Interviewer: The binder, a nanobody, covers a mostly helical surface of Cyclin Q, along with a few loop residues. Here are the sequences.

Target: MEAIGHDSCGRGDAARGSVGRPAPEARVHFRVTRFIMEAGVKLGMHSIPIATACTIYHKFFCEINVDAYDPYLVAMSSLYLAGKVEEQHLRTRDIINVSNRYFHPGSEPLELDAHFWALRDSIVQCELLVLRVLRFQVSFQHPHKIYTMDTEIP

Starting nanobody: QVQLVESGGGSVQAGGSLRLSCAASGYIDSNSNMAWFRQAPGKGDERVAVIMRRDGITNYADSVKGRFTISQDNAKNTVYLQMNSLKPEDTALYYCASYRLGPGLRLHSNWGQGTQVTVSS

Computed backbone of the complex, before any changes:
Amino acid sequence: MEAIGHDSCGRGDAARGSVGRPAPEARVHFRVTRFIMEAGVKLGMHSIPIATACTIYHKFFCEINVDAYDPYLVAMSSLYLAGKVEEQHLRTRDIINVSNRYFHPGSEPLELDAHFWALRDSIVQCELLVLRVLRFQVSFQHPHKIYTMDTEIP
Amino acid sequence: QVQLVESGGGSVQAGGSLRLSCAASGYIDSNSNMAWFRQAPGKGDERVAVIMRRDGITNYADSVKGRFTISQDNAKNTVYLQMNSLKPEDTALYYCASYRLGPGLRLHSNWGQGTQVTVSS
């Protein structure tokens, strides 16, 4: 088991236990981060947009209790937002279909009906929430870009 | 089991206004979206407006932007659709839904039976 987000909040001085985080929450974030990476690859995303999606996901849960929102919903919305931020725009239809195959291997493609509209709305509405929680600060810098920064990272 | 009951439909002349209500009987998870859909004769369903229950974030179909407003009163477990500048094209059965995405893309949803809106020219 690899715990990627073994609490990246430590640099943000998070009061949510960036050190010694309970094992059940860390297991959730490990599973969901693995999902982000696997789905991102299947969506054709390059490594930087996938890393951005993981960063968005972790920063969201530095501010928001994991029990408040479905972490897989936040993950799908983080992929959607990361694609926009990194100029590799994704369609919600593709995110939904890739995610459906992840959870239900071998299933038929989903129909474009009222149910599908509801899935799309869930992702788009959550993306807007993620933007609000991050205060629209979604242009993340790699460490080597610090010397040319026009965006601050807390 | 949650029941959603729409009211406020009726007939109105073009340019007029109507306000639809959707009252929920029972608990709706705060992580749910509430939405209005419509079905016009001979057409498929269109999602008209959606509001995230917890945070009030809204979204609208392009066909109704600037004319329709979704709102909620969580204390009354009710969602509203204010429809202004109505056009004959807005004639449809309007129904509300609540939905929340659960694990594995399971959609936990409740759907109302709808209320008819008829806009005459």
């Amino acid at each position: 088991m690899e715990a990627i987000g073994h609490d990246s909040c430590g640099r943000g001085d998070a009061a949510r236990g960036s050190v010694g985080r309970p094992a059940p929450e860390a297991r959730v974030h490990f599973r969901v981060t693995r999902f982000i990476m696997e789905a991102g690859v299947k969506l054709g995303m390059h490594s930087i947009p996938i890393a951005t999606a993981c960063t968005i996901y972790h920063k969201f849960f530095c501010e928001i209790n994991v029990d408040a929102y479905d972490p897989y919903l936040v993950a799908m919305s983080s992929l959607y937002l990361a694609g926009k931020v990194e100029e590799q725009h994704l369609r919600t239809r593709d995110i939904i279909n890739v995610s459906n195959r992840y959870f239900h291997p071998g299933s038929e493609p989903l129909e474009l009906d009222a149910h599908f509209w509801a899935l799309r709305d869930s992702i788009v509405q959550c993306e807007l929430l993620v933007l609000r929680v991050l205060r629209f600060q979604v242009s993340f810098q790699h460490p080597h870009k610090i010397y040319t920064m026009d965006t601050e990272i807390p | 089991q949650v029941q959603l009951v729409e009211s406020g439909g009726g007939s109105v002349q073009a340019g007029g206004s109507l306000r639809l209500s959707c009252a929920a009987s029972g608990y709706i998870d705060s992580n749910s979206n509430m939405a209005w859909f419509r079905q016009a004769p001979g057409k498929g369903d269109e999602r008209v407006a959606v509001i995230m229950r917890r945070d009030g974030i809204t979204n609208y179909a392009d066909s109704v932007k600037g004319r329709f407003t979704i709102s909620q009163d969580n204390a009354k477990n009710t969602v509203y659709l204010q429809m202004n500048s109505l056009k004959p094209e807005d004639t449809a059965l309007y129904y509300c839904a609540s939905y929340r995405l659960g694990p594995g893309l399971r959609l936990h949803s409740n759907w109302g039976q709808g209320t008819q809106v008829t806009v005459s020219s």

How do they meet?

Designer: CDR3, CDR2 and several framework residues lie against the target's helices, while CDR1 also reaches that surface. Every structure and binding effect here is inferred by computation, not observed. Numbering is sequential along each chain, with no antibody scheme. Each mutant is compared with the baseline, the best design so far.

Interviewer: Binder L105, in CDR3, rests against target M76, S99 and N100. What does L105V do?

Designer: Predicted binding is much weaker, and the nanobody has no reliable placement. Valine is shorter and branches closer to the backbone, so it probably cannot fill leucine's space.

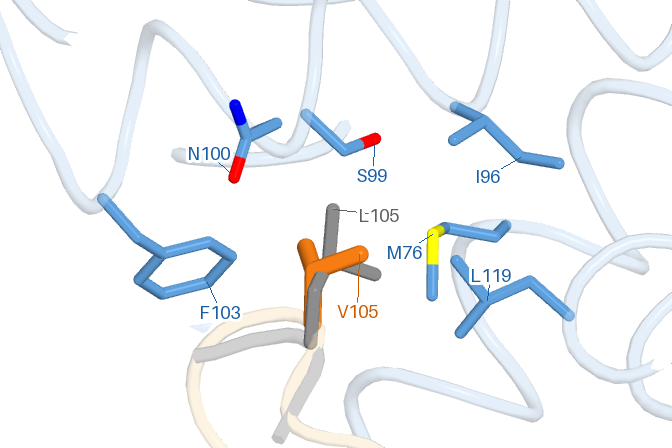
L105V beside target M76, S99 and N100, with the old side chain gray, the new one orange and target residues blue. These views use one predicted model apiece and draw its polar contacts as dashes; the text counts only contacts that most of the models share.

Interviewer: Binder Y99, also in CDR3, touches target A118 and hydrogen-bonds to target D121. What about Y99F?

Designer: Predicted affinity decreases sharply, leaving the complex uncertain. Phenylalanine lacks only the hydroxyl, which suggests that the bond to the aspartate matters greatly.

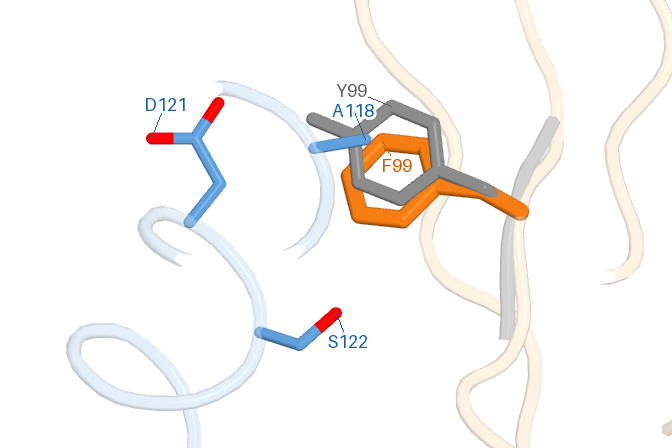
Y99F with target A118, D121 and S122.

Interviewer: Suppose Y99D comes with N59Q, in CDR2, where asparagine grazes target V124 and Q125.

Designer: That mutant scores far below the baseline, with no dependable arrangement. Aspartate removes the ring and may repel target D121, though the two mutations' effects cannot be separated.

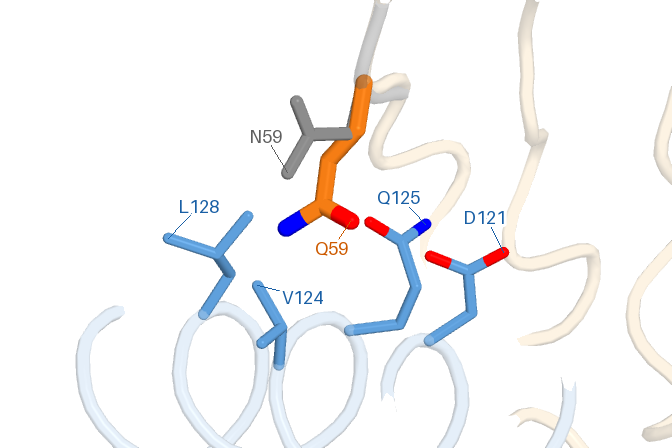
N59Q laid onto the earlier design's pose, near target V124 and Q125.

Interviewer: In CDR1, binder N31 hydrogen-bonds to the backbone of target A68. How does N31Y fare with L105H?

Designer: The pair is predicted to diminish binding, and its contacts are unresolved. Histidine may be too polar for the patch around target M76, but the bulky tyrosine could also contribute.

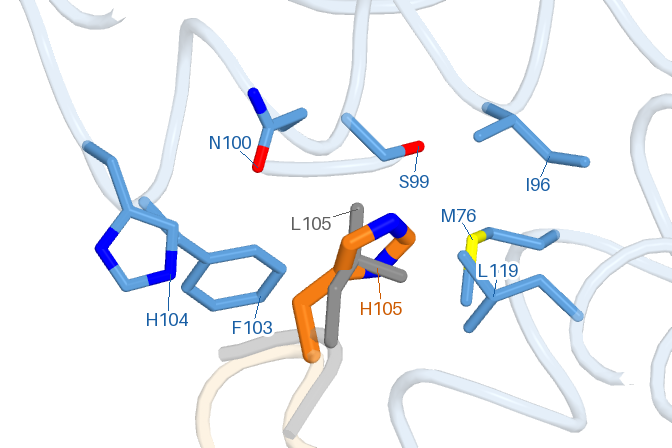
L105H among target M76, I96, F103 and L119.

Interviewer: Binder D55, in CDR2, hydrogen-bonds to target Y69 and touches target L129. What happens with D55R plus L105A?

Designer: Predicted binding is far weaker, with no clear docking position. Alanine probably leaves much of leucine's space empty, while arginine brings positive charge near target R132. Either could hurt.

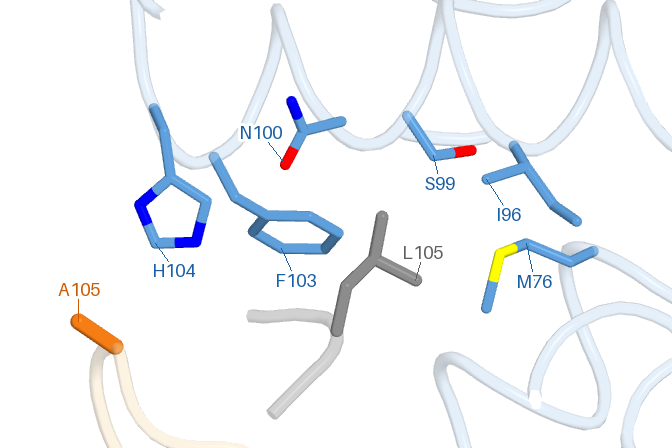
L105A laid onto the earlier design's pose, with target M76, S99 and N100.

Interviewer: And Y99F with L105S, changing the contacts with both target D121 and target M76?

Designer: They are predicted to be very harmful, and no trustworthy complex emerges. Y99F is already costly alone, so this says little about serine itself.

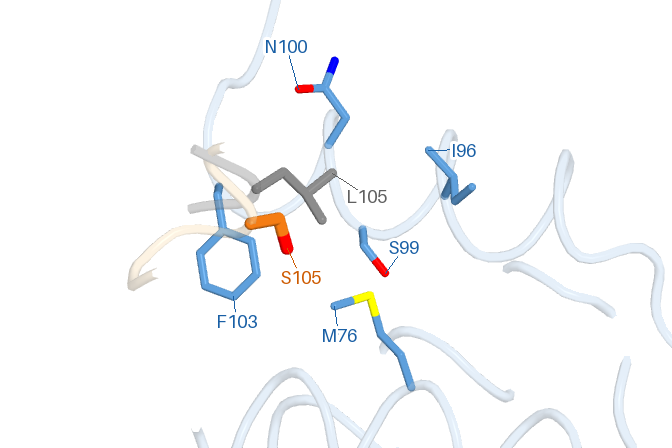
L105S with target M76, S99 and N100.

Interviewer: Binder G104, in CDR3, makes a backbone hydrogen bond to target H104. What of G104D together with Y99R?

Designer: Predicted affinity decreases greatly, and the placement is uncertain. Arginine might seem a natural partner for target D121, but nothing here shows it replacing tyrosine, although G104D clouds the comparison. The starting design remains the baseline.

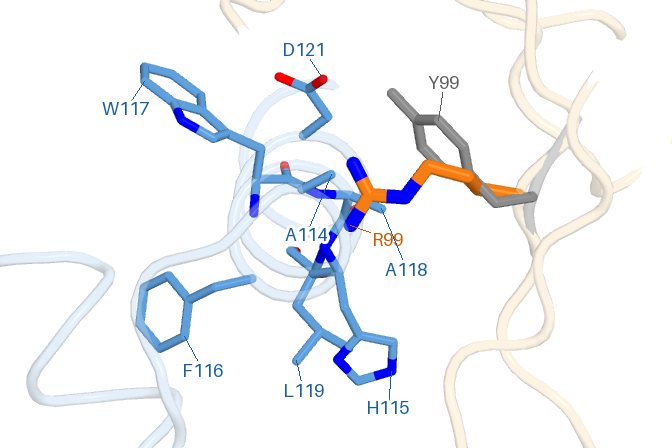
Y99R laid onto the earlier design's pose, near target W117, A118 and D121.

Interviewer: How about N31V and G104M, at the positions bonded to target A68 and H104?

Designer: This pair is predicted to boost binding and becomes the baseline. Binder M104 keeps the backbone bond and adds a side chain against target F103. Binder V31 trades its hydrogen bond for contact with target Y69. Elsewhere, binder N33 gains a hydrogen bond to target Q125, and binder R54 loses its packing against target Y69. Flexible methionine suits an aromatic neighbour, but this mutant alone cannot assign the credit.

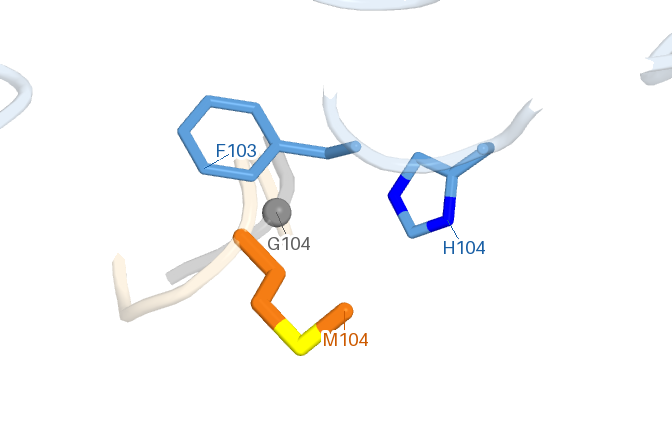
G104M with target F103 and H104.

Interviewer: Binder D55 now meets target Y69 and L129 and has a backbone hydrogen bond to target R132. What does D55H do?

Designer: It scores above the baseline and is carried forward. Histidine keeps the same partners and hydrogen bonds, so the contacts do not explain the gain.

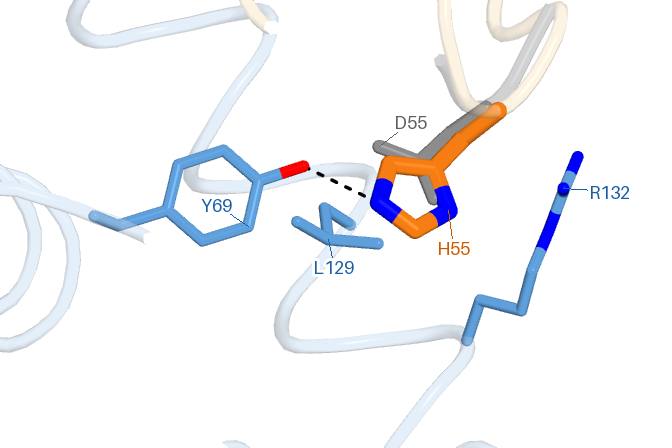
D55H with target Y69, L129 and R132.

Interviewer: In CDR2, binder V50 lies against target D121 and Q125, while binder R54 only brushes target A68 and Y69. What about V50M with R54H?

Designer: Predicted binding is much weaker, without a reliable complex. Methionine may crowd a spot that fits compact valine, though R54H could share the blame.

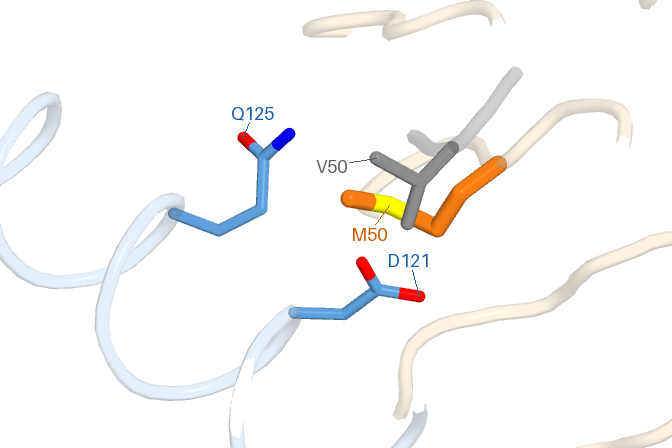
V50M with target D121 and Q125.

Interviewer: Y99Q puts an amide where tyrosine meets target A118 and D121. How does it score?

Designer: Far below the baseline, with its position unresolved. Glutamine can donate hydrogen bonds, but presumably lacks the reach and rigid surface of tyrosine.

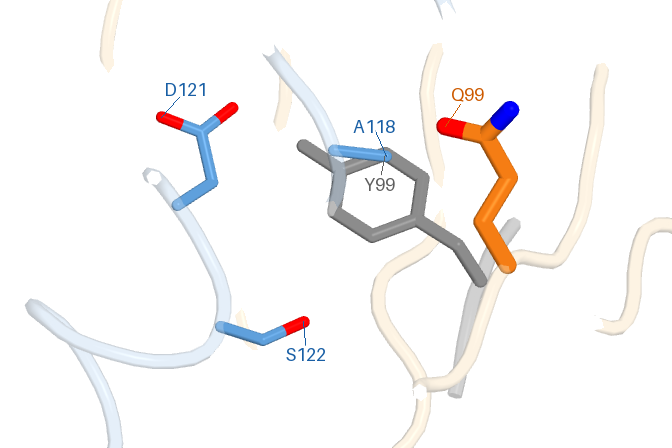
Y99Q with target A118, D121 and S122.

Interviewer: H55D restores aspartate beside target Y69, L129 and R132. It comes with S109L, at a CDR3 position with no steady target contact. What follows?

Designer: Predicted affinity decreases steeply. Binder D55 keeps histidine's contacts and adds a salt bridge to target R132, while binder L109 skims target H115. However, binder F37 loses contact with target A114, and binder V50 with target D121. The reversal probably explains part of the loss, and leucine may shift the fit. An extra salt bridge does not guarantee a better interface.

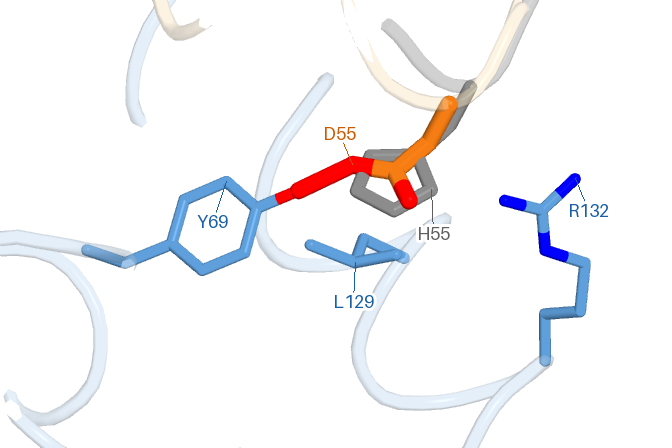
H55D with target Y69, L129 and R132.

Interviewer: Binder I51, in CDR2, has only glancing contact with target Q125. What does I51L do?

Designer: It is predicted to be very harmful, leaving no dependable placement. So slight a contact does not explain that. Perhaps isoleucine's shape supports binder V50 and M52, which both press against target Q125.

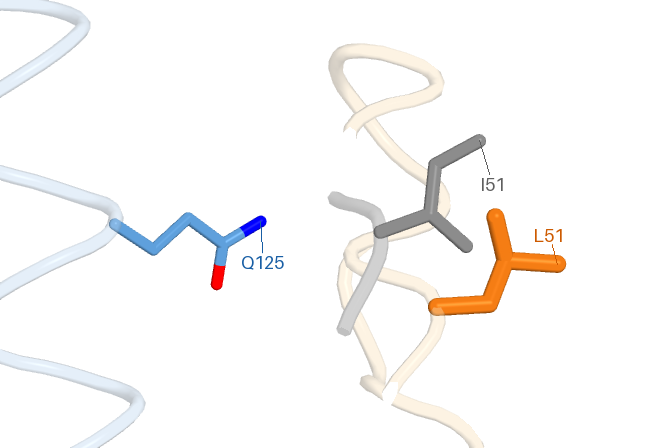
I51L with target Q125.

Interviewer: Binder I57, in CDR2, nestles against target L128, L129 and R132, with a backbone hydrogen bond to target Q125. What about I57Y plus Y99F?

Designer: The mutant scores far below the baseline, and its contacts are uncertain. Losing the hydroxyl of binder Y99 could suffice, so I57Y cannot be judged separately.

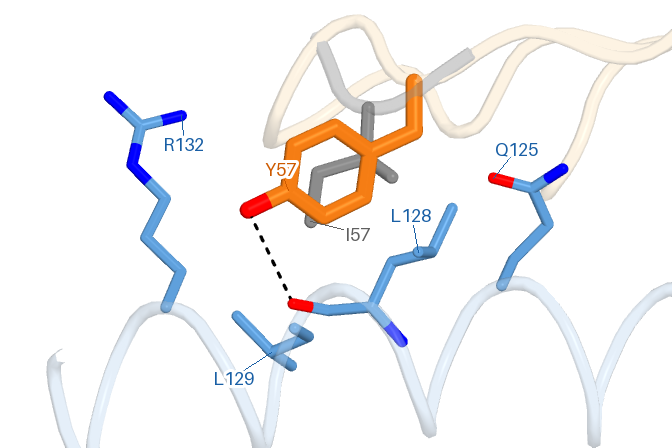
I57Y with target Q125, L128, L129 and R132.

Interviewer: Binder M104 lies against target F103 and H104, and binder L105 against target M76, S99 and N100. How do M104F and L105Q fare?

Designer: They are predicted to diminish binding greatly, with no settled arrangement. Polar glutamine probably suits leucine's site poorly, and a rigid ring may not fit where methionine does. Neither effect is isolated.

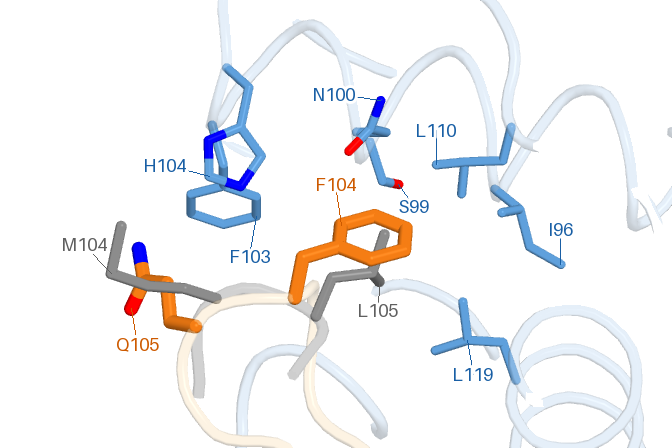
M104F and L105Q with target S99, N100, F103 and H104.

Interviewer: And M104G alone, returning to glycine beside target F103 and H104?

Designer: Predicted binding is far weaker. Glycine makes no lasting target contact here, and binder N33 loses its packing against target Q125, although binder L101 gains contact with target L119. This isolates methionine's contribution, which likely comes from covering those target rings and steadying the loop. The baseline keeps it.

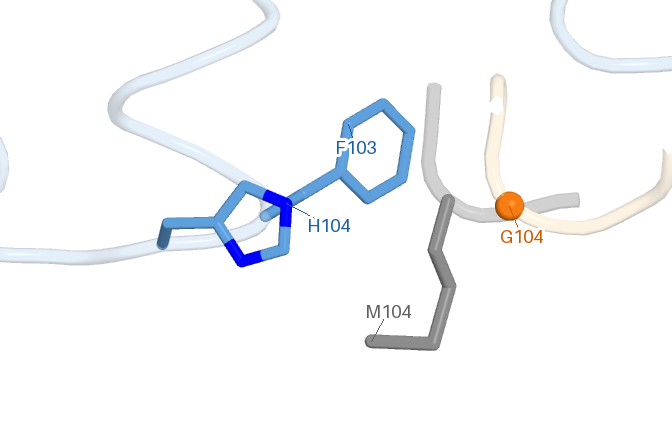
M104G with target F103 and H104.

Interviewer: Binder V31 touches target Y69, and binder L105 still meets target M76, S99 and N100. What happens with V31N and L105F?

Designer: Predicted affinity increases, and both enter the baseline. Binder F105 retains leucine's partners and also reaches target I96, F103, H104 and L119. Binder N31 regains its bond to the backbone of target A68 while touching target Y69, and binder L101 gains contact with target M76 and L119. A large nonpolar ring plausibly fills this pocket more completely, but asparagine may contribute too.

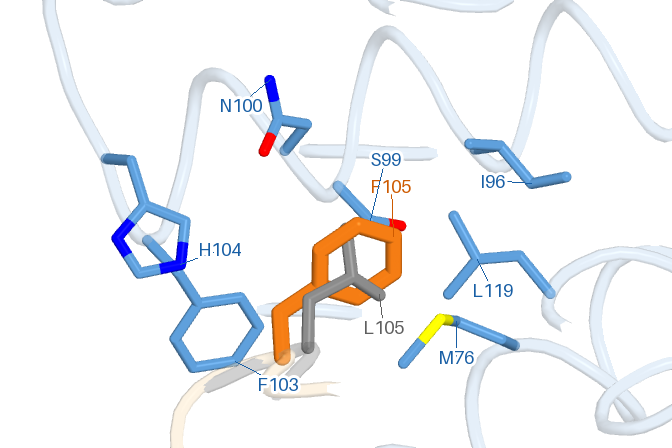
L105F among target M76, I96, F103, H104 and L119.

Interviewer: On that baseline, what does Y99T do where tyrosine meets target A118 and D121?

Designer: It is predicted to be harmful, so tyrosine stays. Threonine still touches target A118 but loses target D121, probably because its hydroxyl cannot reach. Binder N33 loses its hydrogen bond to target Q125 and binder L101 its contact with target M76, while binder M52 gains target L129.

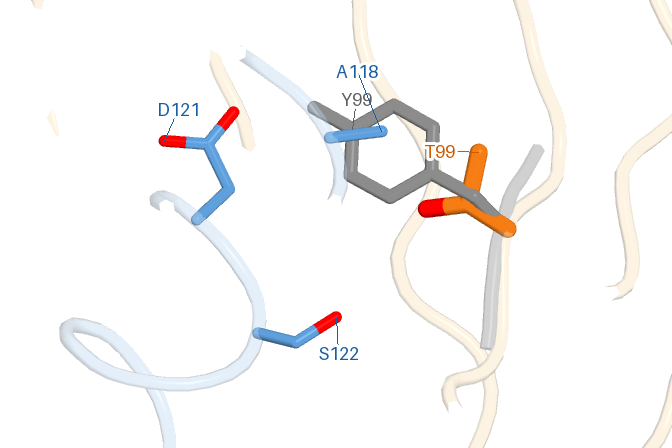
Y99T with target A118, D121 and S122.

Interviewer: Which design is best overall?

Designer: The one carrying D55H, G104M and L105F, with binder position 31 back to asparagine. Its predicted binding is far stronger than the starting design's, and its interface is modelled with confidence.

Final nanobody: QVQLVESGGGSVQAGGSLRLSCAASGYIDSNSNMAWFRQAPGKGDERVAVIMRRHGITNYADSVKGRFTISQDNAKNTVYLQMNSLKPEDTALYYCASYRLGPMFRLHSNWGQGTQVTVSS

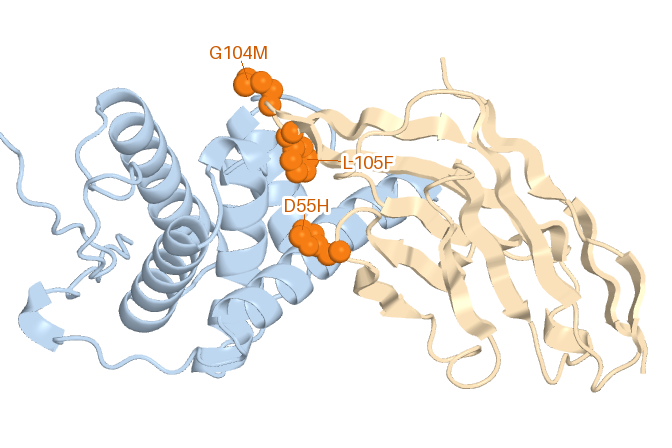
The whole final complex, with the target pale blue, the binder pale orange and the side chains that differ from the start as orange spheres.

Interviewer: So what does this target want from a binder?

Designer: In CDR3, the predictions favor tyrosine at 99, whose ring holds a hydroxyl out to target D121, and methionine at 104, against target F103. At binder position 105 they favor a large hydrophobic side chain for the pocket around target M76, with phenylalanine in the best combination.

In CDR2, they favor histidine at 55, beside target Y69, and keeping isoleucine at 51. The best design also retains binder V50 and I57 along the helix bearing target Q125. Its framework contributes too: binder F37 lies against target W117, and binder R47 forms a salt bridge with target D121, though no mutant tests either.

The predictions argue against removing or displacing the hydroxyl of binder Y99, stripping the side chain from binder position 104, and shrinking the one at 105. Polar residues at 105 and extra bulk at 50 also look unfavorable, though only on the evidence of paired mutations. Even conservative swaps can carry a large predicted cost on this surface.